Designing a minibinder for yeast triacylglycerol lipase 3

The target is the PNPLA domain of Saccharomyces cerevisiae triacylglycerol lipase 3.

Target sequence: LILQGGSLFGLFHLGVIRGLLLQDLMPNIISGSSMGACVASLFGCLSNEQLKQLLTDDNLLNIIKNDVDLLKSCGYGNLEQHLNLGTLIQNLIHHGYSQDVYLFIRFVMKYIVKEKTFEEVYQITGKVFNIVIHPTDKSCPNLLNYVTTPNVLIKSAIECSLGSGVISEDTSLLCKNLENEIEPFLNIN

Starting binder sequence: GGAWRELMEVLEQIEEKSKRTPDKEEIAILYQMLFFFALQNFMNGKITEEQFIELSEGMEEKIMRL

In silico complex, binder last:
């Protein structure tokens, strides 16, 4: 990535911002490991129209408020807790992984990523993004995207990037076969 | 003002944390989340394009220095 001269900050006009954010000058912002994988997936898995709709007032909050099982799974006792990106950042700064951070991660996995593969998302959005993992098996790629692992489930890549004990005790890459069935990805570890 | 002030306070807190945190990836993640928060406020009309650009340039520069 060339961060000077060609950086997204030297070219900020509305039309240029949209094109550069989505295609060429955002790869470092749209690449992530651990929590950054979750953020990268939010950007990469939504079209611009979908992202605009999600970010418009009340849509994110309405989805969360209506999912009582998700709230309970993340330790929420009431439905009036406000989801706010500012408070998520504050909690991450001061507390690491908190209830609000787990809620955000599970929201992204359930409503944004779902069971999509890197290839499926690329076909929907045209966006390229990467998830970084640290495999112990050197035959497994550590940079996961629609080129290196097109049939891998993005949610399994997020889980592997986060590591055991954050969302799941057993983190392994999953993929879709030719019959659209979910199975283990053989090159993980 | 509300949204701009909140964004600048979060930025300041990330910078303070970066002084005492050796994990550069953790700090980069925090800047990435702040970028998304700023984008949300810009798209919802709570900060201006000039404010969004200014904050985004500051974050990119700081990420580069990590």
């Amino acid at each position: 990535l060339i961060l000077q001269g060609g950086s997204l900050f030297g070219l900020f006009h509305l039309g240029v911002i949209r094109g550069l954010l989505l295609q060429d000058l955002m790869p470092n912002i749209i690449s992530g490991s651990s929590m950054g994988a979750c953020v990268a997936s939010l950007f990469g898995c939504l079209s611009n129209e979908q992202l605009k709709q999600l970010l418009t007032d009340d849509n994110l909050l309405n989805i969360i408020k209506n999912d009582v099982d998700l709230l309970k799974s993340c330790g929420y006792g009431n439905l009036e807790q406000h989801l706010n990106l500012g408070t998520l950042i504050q909690n991450l700064i001061h507390h690491g992984y908190s209830q609000d951070v787990y809620l955000f991660i599970r929201f992204v996995m359930k409503y944004i990523v779902k069971e999509k593969t890197f290839e499926e998302v690329y076909q929907i959005t045209g966006k390229v993004f990467n998830i970084v993992i640290h495999p112990t098996d050197k035959s497994c790629p550590n940079l996961l995207n629609y080129v290196t692992t097109p049939n891998v489930l993005i949610k399994s890549a997020i889980e592997c990037s986060l590591g055991s004990g954050v969302i799941s005790e057993d983190t392994s890459l999953l993929c879709k076969n030719l019959e659209n069935e979910i199975e283990p990805f053989l090159n993980i570890n | 003002g509300g949204a701009w002030r909140e964004l600048m306070e979060v930025l300041e807190q990330i910078e303070e944390k970066s002084k005492r945190t050796p994990d550069k990836e953790e700090i980069a993640i925090l800047y990435q989340m702040l970028f998304f928060f700023a984008l949300q406020n810009f798209m919802n009309g709570k900060i201006t394009e000039e404010q969004f650009i200014e904050l985004s340039e500051g974050m990119e520069e700081k990420i580069m220095r990590l």

Every structure and every effect on binding described here comes from computation, not from experiment.

Problem: Round 1 puts M33I, F35V, F37Q and E60I into the binder. On the target, M35, L88 and I89 meet binder M33; M26 meets binder F35; L85, G86 and I89 meet binder F37; and F9 meets binder E60. Does the variant gain or lose predicted affinity?

Solution: It loses predicted affinity, so the start remains the working design. The new contacts are uncertain, but removing two aromatic rings plausibly costs hydrophobic packing.

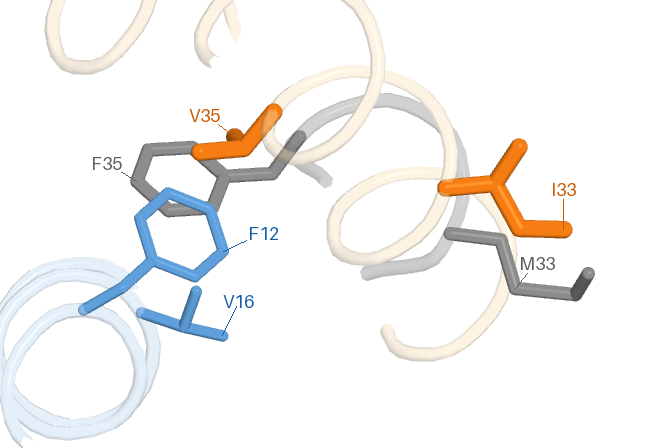
Binder F35V and M33I near target F12 and V16, with the old binder overlaid on the new pose; old side chains are gray, new ones orange and target residues blue. Throughout, dashed lines are the polar contacts of just the one model drawn; a bond that most other predictions lack is treated as absent in the text.

Problem: Round 2 tries E25H, M43L, N44M and E57W. Binder E25 hydrogen-bonds to target S33, binder M43 touches target K52 and L55, and binder N44 bonds to the target's L55 backbone. Binder E57 has no steady partner. What happens to the strength of the complex?

Solution: The complex is predicted to weaken. No reliable placement emerges, though losing the two hydrogen bonds could contribute.

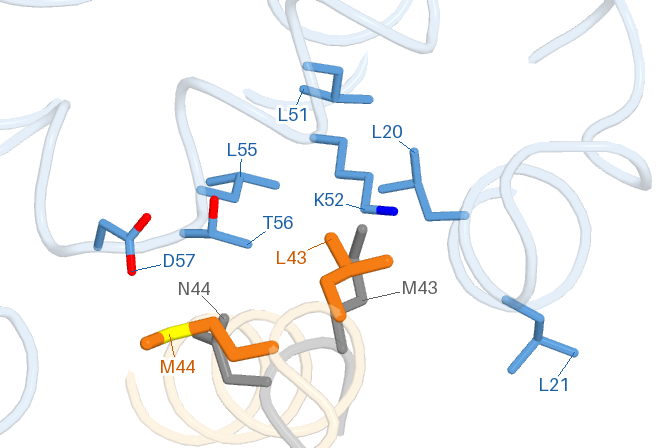
Binder M43L and N44M near target K52, L55, T56 and D57.

Problem: Round 3 combines Q13N, Q32T, F37D and E57Q. Binder Q13 hydrogen-bonds to target Q90, binder Q32 grazes target I29, S31 and G36, and binder F37 covers target L85, G86 and I89. Binder E57 lacks a lasting contact. Could these mutations tighten the hold?

Solution: No, the modelled hold is looser, and its geometry unclear. A charged aspartate probably suits the target's nonpolar L85 and I89 poorly, but its effect is not isolated.

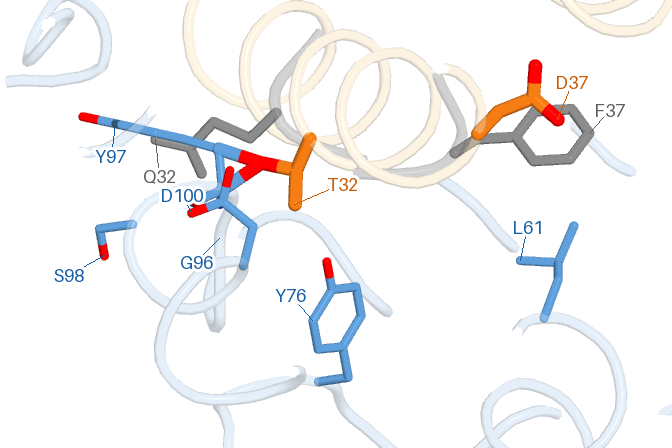
Binder Q32T and F37D near target Y76, Y97 and D100, with the old binder overlaid on the new pose.

Problem: Round 4 pairs E26F with M43N. Binder E26 has no consistent contact, while binder M43 rests against target K52 and L55. Could you tell me whether predicted affinity rises or falls?

Solution: It is predicted to fall, and the working design is still the start. Without a dependable structure, contacts cannot explain why.

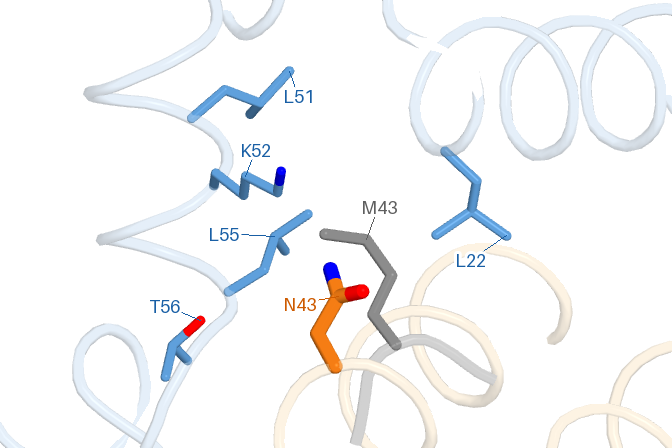
Binder M43N near target K52, L55 and T56.

Problem: Round 5 tries E26F, I29F, L39M and M43N. Binder I29 touches target M35 and G36, and binder L39 touches target F43; binder E26 and M43 sit as before. What does this set do to the complex?

Solution: It strengthens the modelled complex and becomes the working design. Along the binder's second helix, F26 reaches target L92 and G96, while F29 meets target M35, V39 and L92. Binder M39 fits among target L22, F43, L51 and L55, and binder N43 hydrogen-bonds to target T56 and the K52 backbone. Only I29F and L39M distinguish this from round 4, so one or both make the difference, probably through fuller hydrophobic packing.

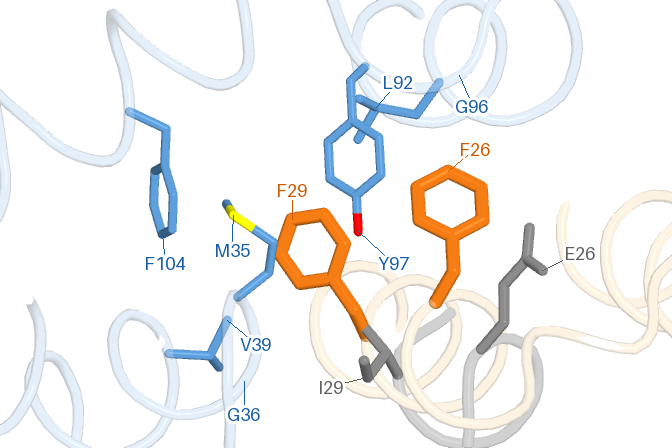
Binder I29F and E26F near target M35, V39, L92 and G96.

Problem: Round 6 makes F29Y and N43Q. Binder F29 lies against target M35, V39 and L92, while binder N43 bonds to target K52 and T56 and touches L55. Could the binder hold on more tightly?

Solution: No, the predicted hold is far looser, and both mutations are dropped. The pose is uncertain; the tyrosine hydroxyl may be unwelcome among nonpolar neighbours, or glutamine too long for asparagine's hydrogen bonds.

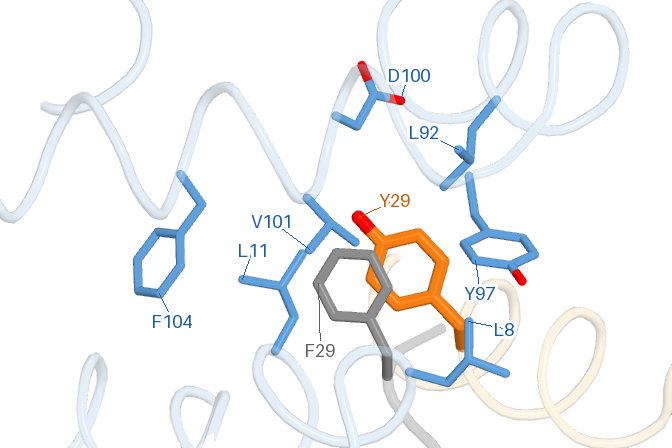
Binder F29Y near target L92, Y97, V101 and F104.

Problem: Round 7 brings L34F and Q40L. Binder L34 only brushes target I89, and binder Q40 leans on target L55 and L85. Is predicted affinity gained or lost against the working design?

Solution: Much predicted affinity is lost, and the binder cannot be placed reliably. Crowding by the new ring or loss of a useful polar group might be responsible.

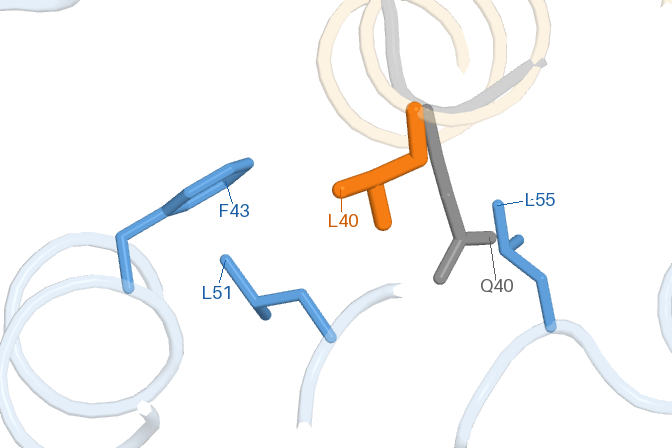
Binder Q40L near target F43, L51 and L55, with the old binder overlaid on the new pose.

Problem: Round 8 tests K17D and M39I. Binder K17, in the first helix, touches target I93 and hydrogen-bonds to its backbone. Binder M39 contacts target L22, F43, L51 and L55. How does the strength of the complex respond?

Solution: Its computed strength drops sharply, with no trustworthy pose. Aspartate cannot donate lysine's hydrogen bond, and branched isoleucine may fit worse than leucine or methionine; either could matter.

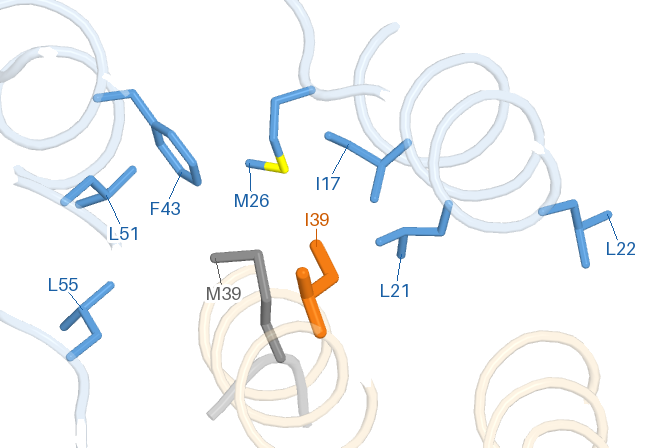
Binder M39I near target L22, F43, L51 and L55.

Problem: Round 9 tries F35L, N43I, E60N and M64R. Binder F35 touches target L22, M26, I29 and F43, and binder N43 bonds to target K52 and T56. In the binder's third helix, E60 lies along target M26, P27 and N28, hydrogen-bonding to the last, and M64 grazes target N28. Could the hold tighten?

Solution: The predicted hold is probably looser, so the working design stays. The binder shifts: its L35 meets target F9 and F12, its I43 target L21 and L55, and its N60 target F9 and G10, while its R64 brushes target H13. Losing the hydrogen bonds to target N28, K52 and T56 may outweigh those formed elsewhere.

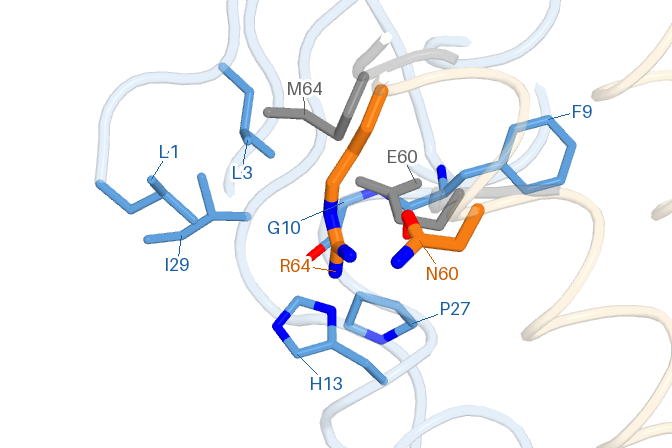
Binder E60N and M64R near target F9, G10 and H13.

Problem: Round 10 pairs Q13H with F36N. Binder Q13 now touches target I93, and binder F36 sits among target L42, F43, L55, L60 and L85. Does predicted affinity go up or down?

Solution: It is predicted to go far down. The new contacts are unresolved, but polar asparagine seems a poor match for so hydrophobic a pocket.

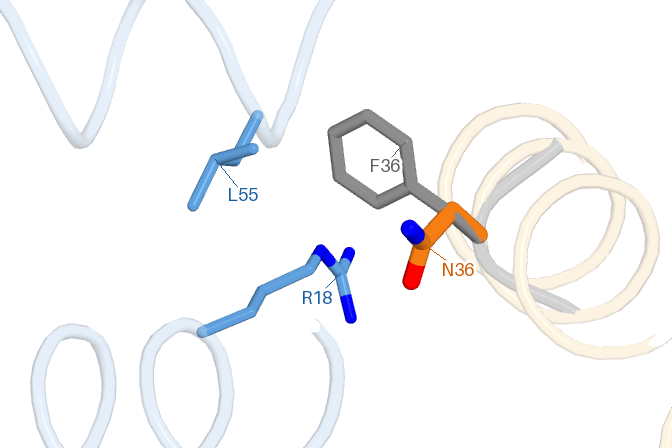
Binder F36N near target R18 and L55, with the old binder overlaid on the new pose.

Problem: Round 11 pairs V10I with F36L. Binder V10 touches target I89 and Q90, and binder F36 occupies the pocket just described. What do these mutations do to the complex?

Solution: They greatly strengthen it in the prediction, and both join the working design. Binder I10 touches target I89, while binder L36 keeps target L42, F43, L55 and L85 and trades target L60 for F104. Leucine may fit more comfortably while staying nonpolar, though V10I could share the credit.

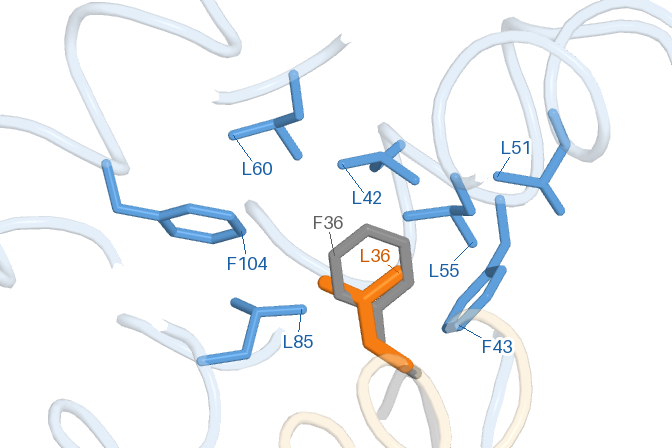
Binder F36L near target L42, F43, L55, L85 and F104.

Problem: Round 12 makes L30I and M33L. Binder L30 meets target L92 and I93, and binder M33 meets target V39, L88, I89 and F104. Could this give a tighter hold?

Solution: No, a looser hold is predicted, and neither is kept. Binder I30 retains its partners, but binder L33 misses target V39, and the pose shifts, separating binder F29 from target L92. Methionine's flexible reach may matter, or isoleucine's branching may disturb the helix.

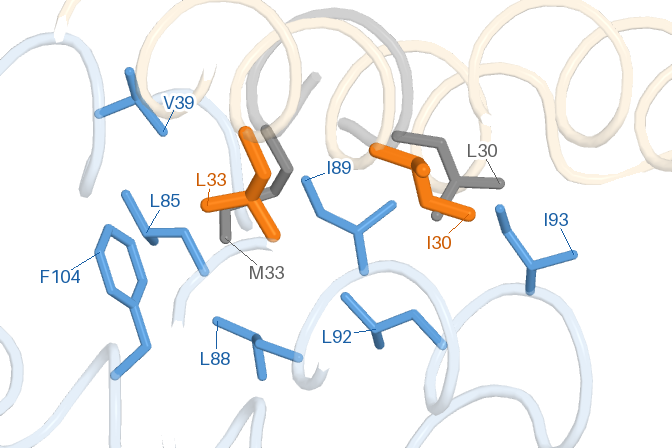
Binder M33L and L30I near target V39, L88, I89, L92 and I93.

Problem: Round 13 tries M39L and M64A. Binder M39 contacts target F43, L51 and L55, and binder M64 skims target N28. Is there a gain or a loss in predicted affinity?

Solution: A slight gain is predicted, and both mutations carry forward. Binder L39, the starting residue again, keeps target L51 and L55, and binder A64 still skims target N28. Binder F29 gains target F104, but the contacts offer no clear explanation.

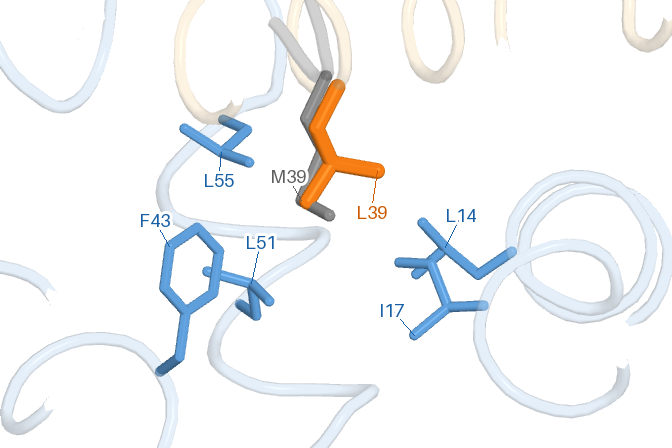
Binder M39L near target F43, L51 and L55.

Problem: Round 14 tests F37Y and L39M. Binder F37 covers target L85, G86 and I89, and binder L39 touches target L51 and L55. What happens to the strength of the complex?

Solution: Nothing notable is predicted, so the working design stands. Binder Y37 keeps the same partners, and binder M39 adds target F43. Both positions appear to tolerate these similar side chains.

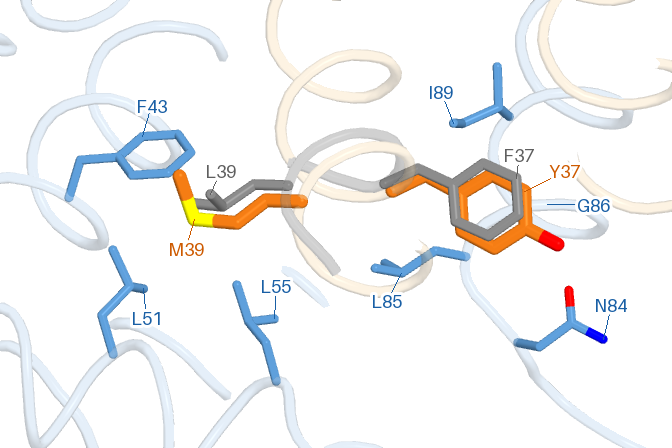
Binder L39M and F37Y near target F43, L51, L55, L85 and I89.

The best design overall comes from round 13 and is predicted to bind far better than the start. It carries V10I, E26F, I29F, F36L, M43N and M64A.

Final binder sequence: GGAWRELMEILEQIEEKSKRTPDKEFIAFLYQMLFLFALQNFNNGKITEEQFIELSEGMEEKIARL

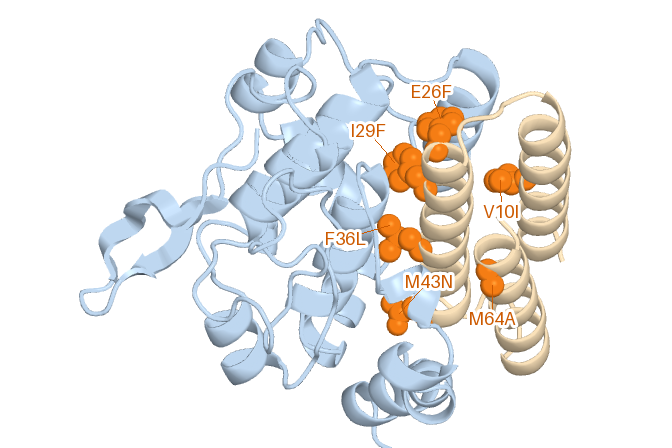
The whole final complex, with the target pale blue, the binder pale orange and side chains that differ from the start as orange spheres.

The predictions favor a binder whose second helix presents a broad hydrophobic face. That means phenylalanines at 26 and 29 beside target L92, flexible methionine at 33, and leucine at 36 against target L42, F43, L55 and L85. They also favor aromatic rings at binder positions 35 and 37, and leucine or methionine at 39. On the binder's first helix, I10 and I14 cover target I89 and I93.

Around this face, the favored design keeps hydrogen bonds: binder K17 to the target's I93 backbone, E25 to target S33, N43 and N44 to target residues from K52 to D57, and E60 to target N28. Because mutations come in groups, individual preferences remain inferences. The predictions argue against small polar or charged residues at binder positions 36 and 37, against removing the surrounding hydrogen bonds, and against assuming that a bulkier or greasier side chain will fit better.